Nanobody edits against a rhodanese domain-containing protein

The target was a rhodanese domain-containing protein from Rhodocyclales: MSKSSHDLVVEAKNLIQEVSLEGARQLIQDGAVVLDVREPEEFSAGHVPGAMNIPRGLLEFKLASVPELNDPNRPILVYCKTSGRAALATAVMQVMGVSSAVSLTGGFDAWVGGGLPVDQPAAIDFE

The starting nanobody, numbered sequentially along its chain, was: QVQLVESGGGLVQAGGSLRLSCTASGRTLSTYWMAWFRQAPGKERDRVSAISPNGNITWYHDSVKGRFTISRDNAKNTVYLQMNSLKPEDTAVYYCAATKEYPGNNEDKYDYWGQGTQVTVSS

Here is the predicted structure of the unmutated complex.
């Protein structure tokens, strides 16, 4: 009996809080920390303004050393390209005692598709 | 069909404490974001605090941080606002509200509203 990556993502989504694109915008306005769990190359090519980058594969090892992610009074908006890596990240953050995290439904693709601001030196501004 | 009923308001001296409760009937609100708003006489209604469905995420207006605490008990279908170190400027009608998605400050996005409970803080 083995689980696929899809199975793990579905299980994670049943345990976490997800937010729509509009909910994410409102959380950011309310002071949420924005955490991009994509690879550094993805982040450098364009990311949500103000986001910090901790790749999914390093998250568990770096989490305790990032003060912004250990403030119980600040929500954390977690995103990846679509939703899989962010869902897994959010679930593991909860297990590790960082329970104020939510995952962005549709990830960076939804952010770009919604025409929202993108931070990068060479990126086309979709605003 | 869904009714939100606030309770626990009243008259209190400055520096005192009150605990507001908001109990839902007609539907379990365990999957809802809950918020407290307040409206002072002649002022617009303003968001005071919010809490996620599972209680893990909270938000507070700067004017109440450190003094107010939002919590919920989903088994009792109830959300609470513990108000400590009350000031005369906290005098308002307090409303609870519910929505399925995080709405921020946008009142139009809340599906259900209570009737309100008066809190009066005397000096």
């Amino acid at each position: 009996m083995s689980k696929s990556s899809h199975d793990l993502v579905v299980e994670a989504k049943n345990l976490i809080q997800e937010v729509s694109l509009e909910g994410a915008r409102q959380l950011i306005q309310d002071g949420a920390v924005v955490l991009d769990v994509r690879e550094p190359e993805e982040f450098s090519a364009g990311h949500v303004p103000g986001a910090m980058n901790i790749p999914r594969g390093l998250l568990e090892f770096k989490l305790a050393s990032v003060p912004e992610l250990n403030d119980p009074n600040r929500p954390i908006l977690v995103y990846c390209k679509t939703s899989g890596r962010a869902a897994l990240a959010t679930a593991v953050m909860q297990v590790m005692g960082v329970s104020s995290a939510v995952s962005l439904t549709g990830g960076f693709d939804a952010w770009v598709g919604g025409g929202l601001p993108v931070d990068q030196p060479a990126a086309i501004d979709f605003e | 069909q869904v009714q939100l009923v606030e309770s626990g308001g009243g008259l209190v001296q400055a520096g005192g404490s009150l605990r507001l409760s908001c109990t839902a009937s007609g539907r379990t609100l365990s999957t809802y974001w809950m918020a407290w708003f307040r409206q002072a006489p002649g002022k617009e209604r303003d968001r005071v605090s919010a809490i996620s469905p599972n209680g893990n995420i909270t938000w507070y207006h700067d004017s109440v941080k450190g003094r107010f605490t939002i919590s919920r008990d989903n088994a009792k279908n109830t959300v609470y606002l513990q108000m400590n170190s009350l000031k005369p400027e906290d005098t308002a009608v307090y409303y609870c509200a519910a929505t399925k998605e995080y709405p921020g400050n946008n009142e139009d996005k809340y599906d259900y509203w209570g009737q309100g409970t008066q809190v009066t803080v005397s000096s």

Every structure and binding effect described here was computed, and none was measured.

The first step was Tyr102Val/Gly104Ala, in the binder's CDR3. Tyr102 lay against the target's Gln26, Leu27 and Asp30 and hydrogen bonded to Asp30, while Gly104 only grazed Gln26 and Asp30. Predicted binding was far weaker than for the starting design, which remained the reference. The variant could not be placed reliably on the target. Valine lacks tyrosine's reach and hydroxyl, a plausible cause, although the alanine may have contributed.

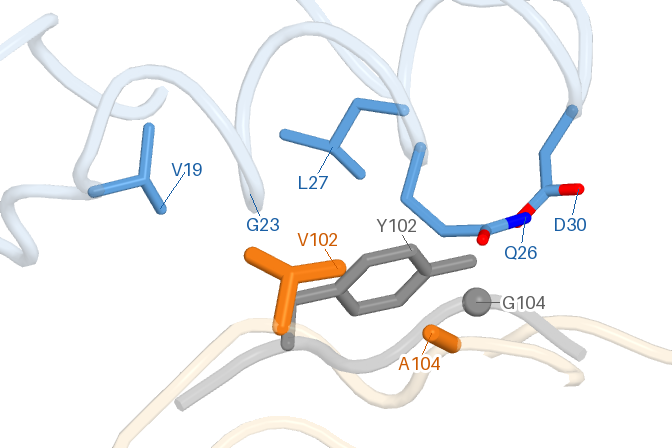
Tyr102Val/Gly104Ala near target Gln26, Leu27 and Asp30, with old side chains in gray, new ones in orange and target residues in blue. The close-ups each come from a single predicted structure, whose polar contacts are dashed; only those that persist from model to model count as bonds in the text.

Next came Ile57Asp/Glu101Tyr. In CDR2, Ile57 rested on the target's Pro75, Ser100 and Val102; in CDR3, Glu101 hydrogen bonded to target Ser20. The pair was predicted to destabilize the complex severely, and no dependable pose emerged. A charge on a largely nonpolar patch and the loss of the carboxylate at Ser20 could each have been costly.

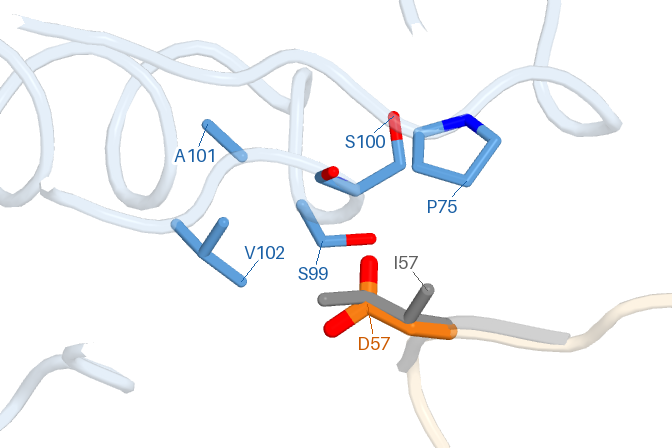
Ile57Asp, laid onto the reference pose, beside target Pro75, Ser100 and Val102.

Tyr102Asn changed only the binder residue that covered the target helix from Gln26 to Asp30. It was predicted to diminish binding, and the binder's position became uncertain. Asparagine can donate hydrogen bonds, but it was probably too short and polar to replace a ring lying on Leu27.

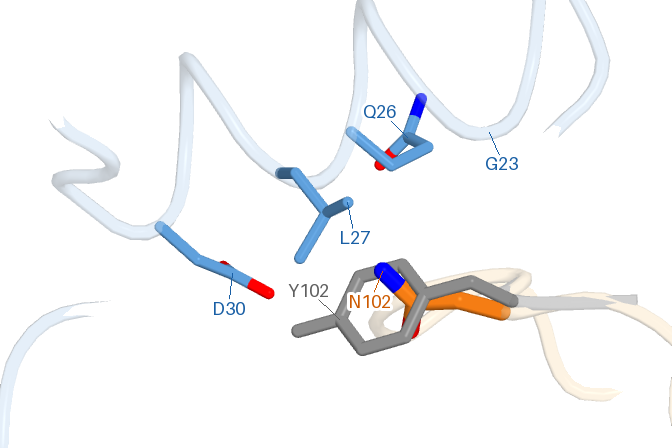
Tyr102Asn, overlaid on the reference pose, with target Gln26, Leu27 and Asp30.

Ile57Ser/Tyr102Ser altered both the side chain on target Pro75 and Val102 and the one on the target helix. Predicted binding was much weaker, with no well-defined complex. Two small polar residues presumably left too little surface to bury against either patch.

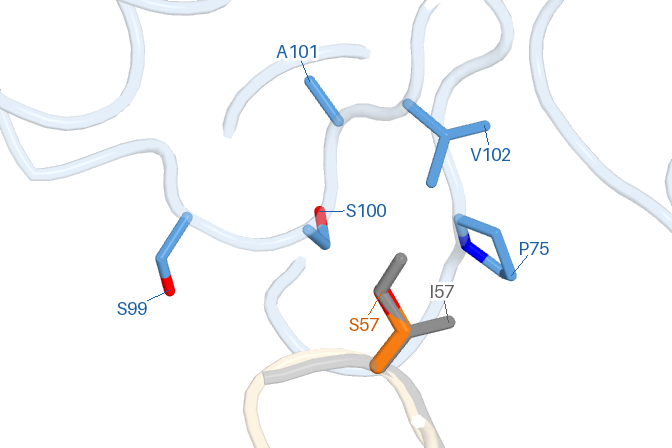
Ile57Ser, placed on the reference pose, near target Pro75, Ser100 and Val102.

Trp33Gln/Trp59Lys replaced the CDR1 tryptophan that leaned on target Gln17 and the CDR2 tryptophan that leaned on target Asp30. This step was predicted to destabilize the complex greatly, leaving the pose unresolved. Lysine might in principle have paired with Asp30, but losing two broad, rigid rings apparently mattered more.

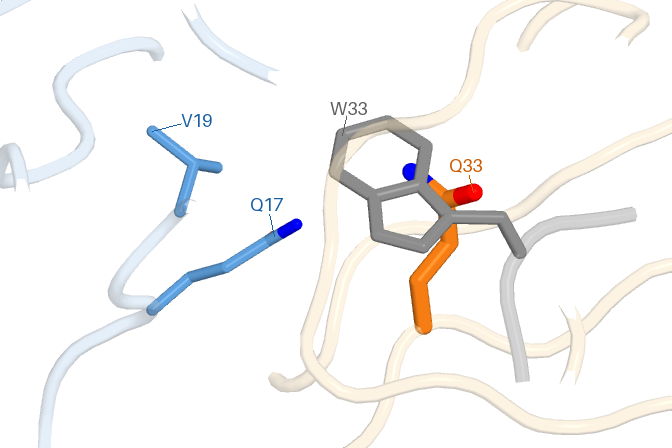
Trp33Gln beside target Gln17 and Val19.

Trp59Arg/Gly104Gln again replaced the ring on target Asp30, along with the glycine that skimmed Gln26 and Asp30. Predicted binding was essentially unchanged, and the reference stood. Arg59 hydrogen bonded to the target backbone at Asp30 and Asn73 and touched Pro75, while Gln104 bonded to the backbone of Glu22 and lay against Glu22 and Gln26. However, the binder's Trp33 lost target Gln17, and its Ile57 lost target Val102. The gains and losses seem to have cancelled.

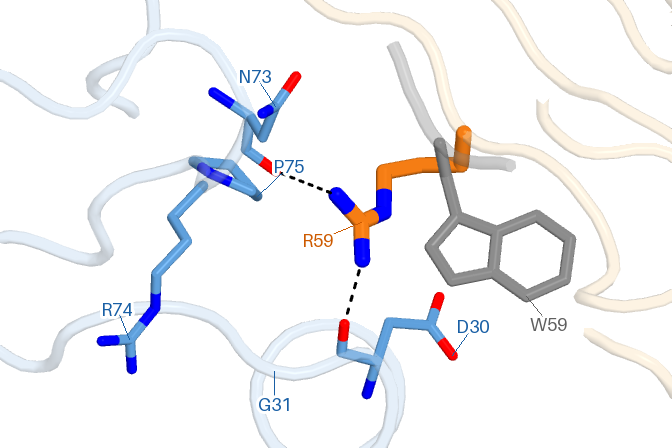
Trp59Arg among target Asp30, Asn73 and Pro75.

Ile57Lys changed just the side chain seated on target Pro75, Ser100 and Val102. It was predicted to diminish binding sharply, and no trustworthy placement was found. With no second edit involved, this suggested that the patch tolerated a long, charged residue poorly, perhaps because the amine would have had to shed water there.

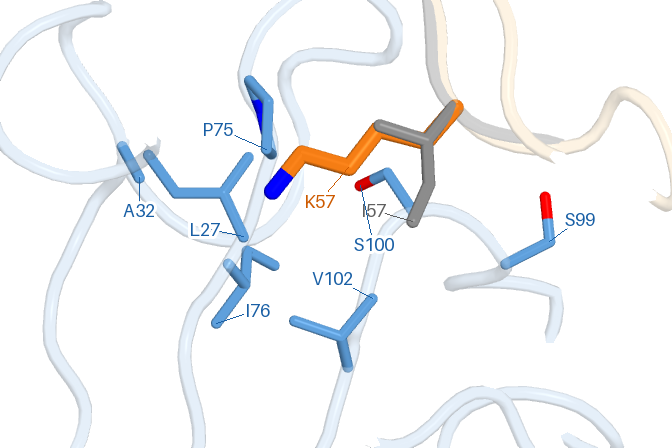
Ile57Lys, superposed on the reference pose, near target Leu27, Pro75 and Val102.

Ile57Val/Tyr102Ile put branched aliphatic residues at the binder's contacts with target Pro75 and with the Gln26 to Asp30 helix. Predicted binding was far weaker, and the docking was again uncertain. Hydrophobic character alone was evidently insufficient: both residues were smaller than before, and isoleucine could not hydrogen bond to Asp30.

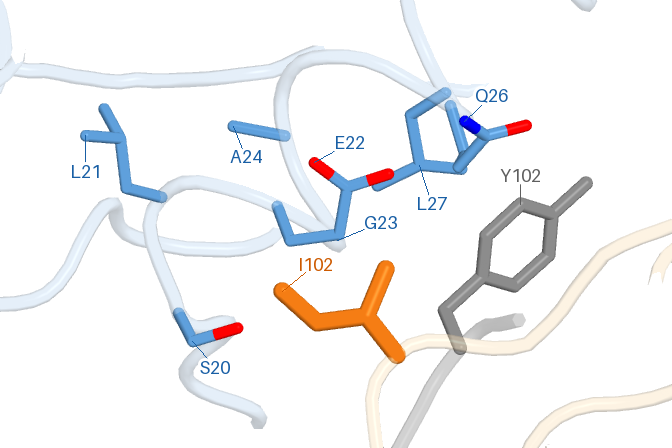
Tyr102Ile, laid onto the reference pose, by target Gly23, Gln26 and Leu27.

Tyr102His/Pro103Ser exchanged the tyrosine bonded to target Asp30 and the neighboring CDR3 proline, which just brushed target Gln26. The edits were predicted to destabilize the complex substantially, with no settled pose. Histidine kept a ring but a shorter, more polar one, and removing the proline may also have loosened the loop.

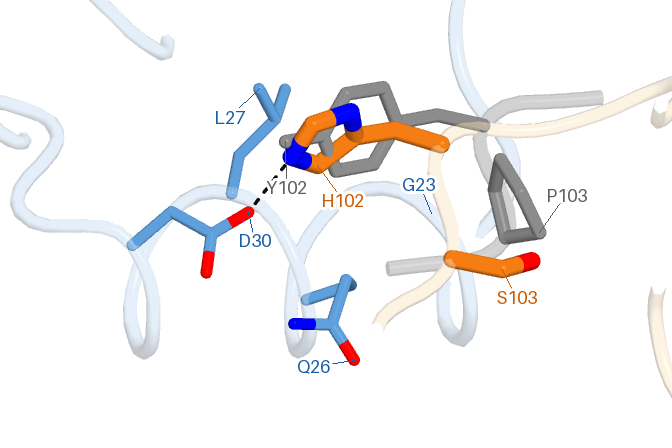
Tyr102His/Pro103Ser alongside target Gln26, Leu27 and Asp30.

Trp33Gly removed the binder side chain that lay on target Gln17. Predicted binding was much weaker, and the binder had no reliable position. That was a heavy penalty for a modest contact, so the tryptophan may also have supported the surrounding binder loops.

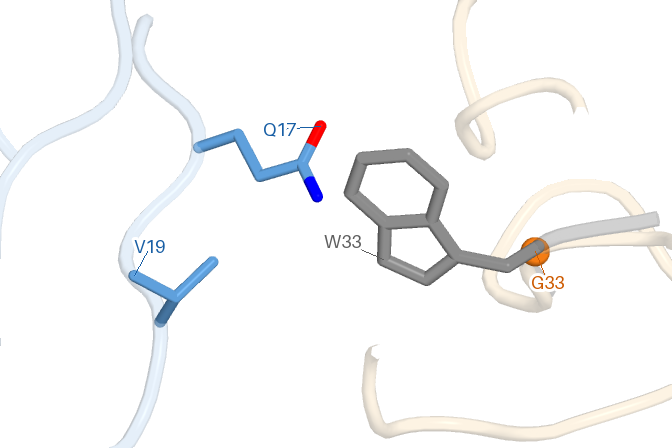
Trp33Gly next to target Gln17 and Val19.

Tyr102Ser, this time alone, replaced the ring on target Gln26, Leu27 and Asp30. It was predicted to diminish binding severely and gave no credible pose. Keeping a hydroxyl was not enough, probably because the ring both supplied the packing and held that hydroxyl within reach of Asp30.

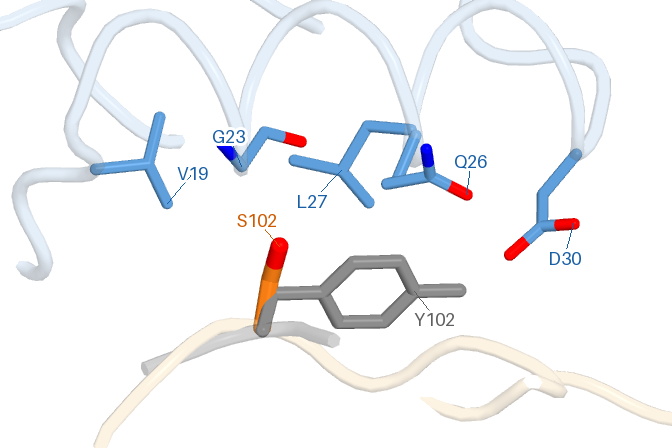
Tyr102Ser, overlaid on the reference pose, facing target Gln26, Leu27 and Asp30.

Glu101Asp/Pro103Ile changed the CDR3 glutamate bonded to target Ser20 and the proline at the edge of Gln26. The pair was predicted to boost binding and became the reference. Asp101 nestled against Ser20, hydrogen bonding to both its side chain and its backbone, while Ile103 only skimmed target Glu22 and Gln26. The binder's Lys109 also gained a salt bridge to Glu22. The shorter acid plausibly fitted better at the start of the target helix, although the two edits were not separated.

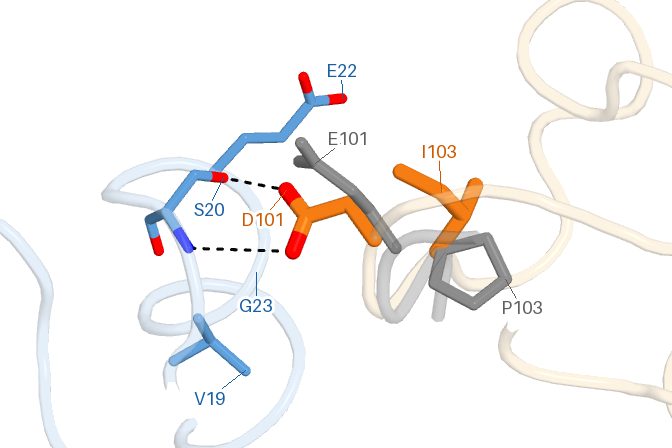
Glu101Asp/Pro103Ile near target Ser20, Glu22 and Gly23.

Trp33Tyr/Asn54His involved the tryptophan on target Gln17 and a CDR2 asparagine that lightly touched target Leu15 and Gln17. Predicted binding was weaker than for the new reference. His54 packed against Gln17 and bonded to it through its own backbone, and the binder's Asn56 bonded to Gln17 too. Tyr33, however, made only glancing contacts with target Gln17 through Val19 and with Val102. The added hydrogen bonds may not have repaid the loss of the larger ring.

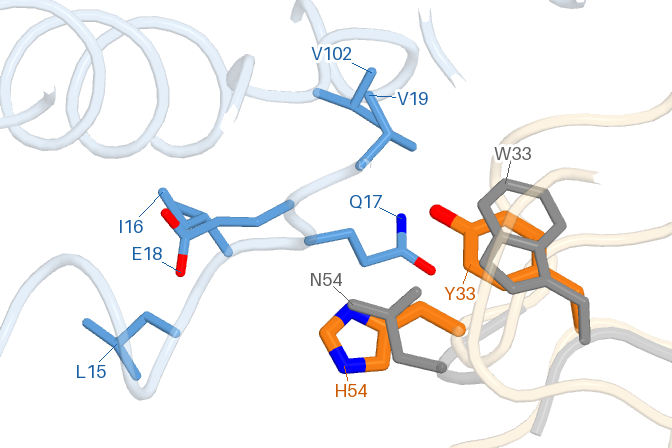
Trp33Tyr/Asn54His around target Gln17, Val19 and Val102.

Tyr102Ile/Ile103Val replaced the tyrosine on the target helix and the isoleucine skimming Glu22 and Gln26. This was predicted to destabilize the complex greatly. Ile102 lay on target Gly23, Gln26 and Leu27 but no longer reached Asp30, and the binder's Trp33 came away from Gln17. Val103 kept the same faint contacts as before, making the missing tyrosine the likelier cause.

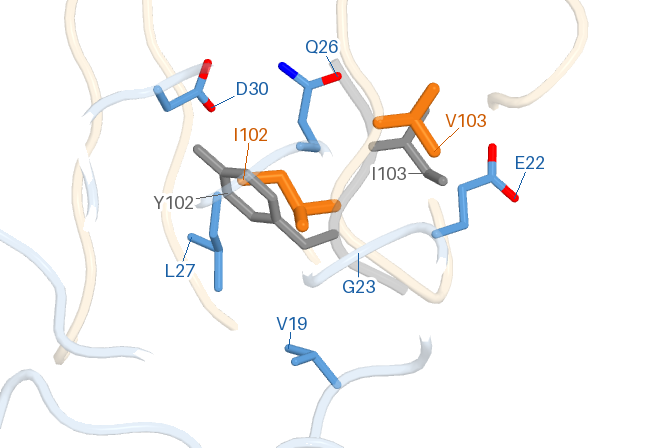
Tyr102Ile/Ile103Val against target Gly23, Gln26, Leu27 and Asp30.

In Asn56Gly/Glu107Leu, the CDR2 asparagine had rested on target Ser99 and bonded to its backbone, whereas the CDR3 glutamate had no steady target contact. Predicted binding was stronger, and both edits entered the reference. Gly56 merely brushed target Pro72, Ser99 and Ser100, and Leu107 stayed clear of the target. Elsewhere, the binder's Asn54 gained hydrogen bonds to target Gln17, Trp33 shifted from Gln17 to target Val102, and Ile57 lost its contact with that valine. Glycine may have let CDR2 settle differently, but an indirect effect of Leu107 could not be excluded.

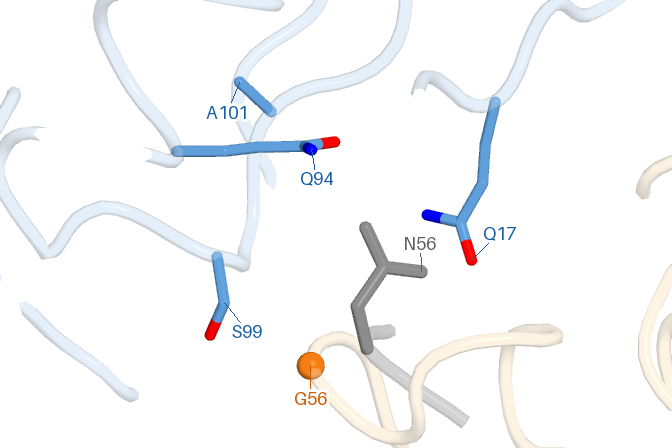
Asn56Gly near target Gln17, Gln94 and Ser99.

Ile57Leu altered a binder side chain that by now rested only on target Pro75 and Ser100. It was predicted to stabilize the complex and was carried forward. Leu57 kept both contacts and added target Leu27 and Val102, although the binder's Asn54 lost its backbone hydrogen bond to Gln17. Leucine branches farther from the backbone than isoleucine, which probably let the same nonpolar volume fill the patch better.

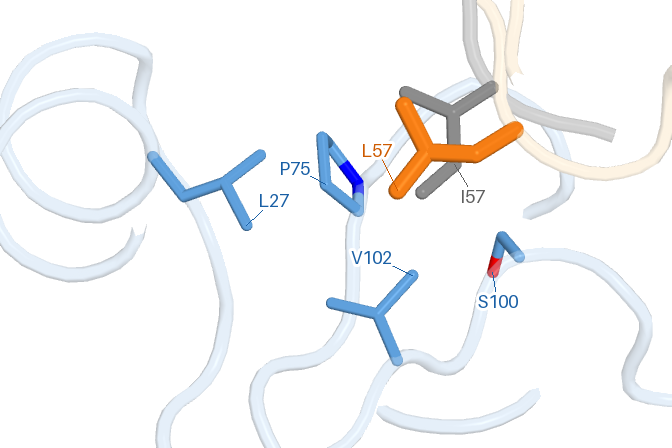
Ile57Leu among target Leu27, Pro75, Ser100 and Val102.

Asp101Glu/Ile103Ser changed the aspartate holding target Ser20 and the isoleucine near Glu22 and Gln26. The pair was predicted to diminish binding. Glu101 kept only the side-chain bond to Ser20, and Ser103 just grazed Gln26. The binder's Trp33 and Asn54 also lost their packing on target Val102 and Gln17, respectively. This fitted a preference for the shorter acid, though position 103 had again changed with it.

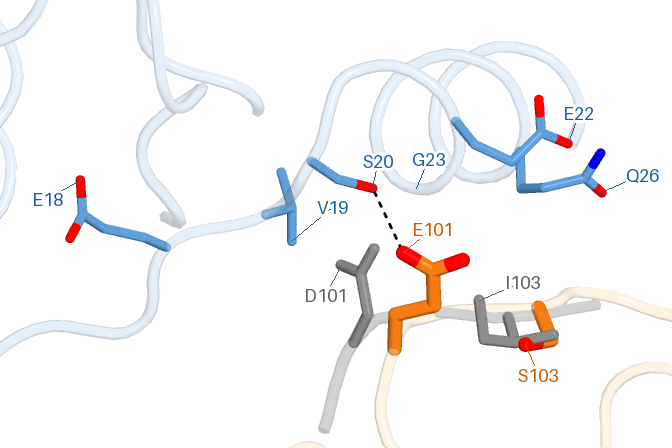
Asp101Glu/Ile103Ser beside target Ser20, Glu22 and Gln26.

Gly56Ser added a side chain where the binder lightly touched target Ser99 and Ser100. Predicted binding was weaker, and the reference was retained. Ser56 packed on Ser99 and bonded to its backbone, much as asparagine had, so the contacts did not explain the loss. The loop may have favored a conformation that glycine adopts more easily.

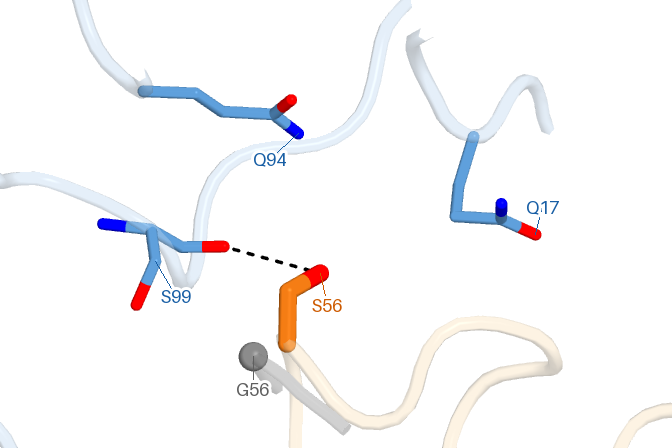
Gly56Ser near target Gln17, Gln94 and Ser99.

The best design overall carried Asn56Gly/Ile57Leu/Glu101Asp/Pro103Ile/Glu107Leu. Its interface was modelled with confidence, and its predicted binding was far stronger than at the start. Its sequence was: QVQLVESGGGLVQAGGSLRLSCTASGRTLSTYWMAWFRQAPGKERDRVSAISPNGGLTWYHDSVKGRFTISRDNAKNTVYLQMNSLKPEDTAVYYCAATKDYIGNNLDKYDYWGQGTQVTVSS

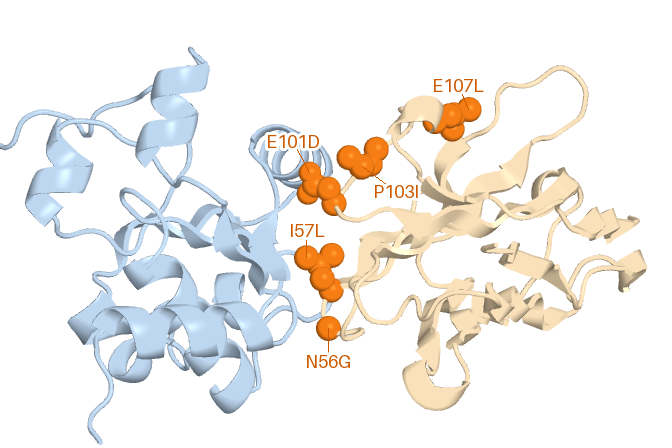
The final complex, with the target pale blue, the binder pale orange and side chains that differ from the start as orange spheres.

For this target, the predictions favored a binder with tyrosine at 102, covering the target's Gln26 and Leu27 and bonding to Asp30, and leucine at 57, filling the patch formed by target Leu27, Pro75, Ser100 and Val102. They also favored tryptophan at 33, near target Gln17 and Val102, and glycine at 56. Aspartate at 101 suited target Ser20, though it was only ever tested with isoleucine at 103. Around this core, the binder's Pro53 and Asn54 lay on target Gln17, Trp59 lay on Asp30, and Arg47 and Lys109 formed salt bridges to Asp30 and Glu22, respectively. The changes to avoid were smaller residues at binder positions 33 and 102, charge at 57, and extra hydrogen bonds gained at the expense of packing or loop fit.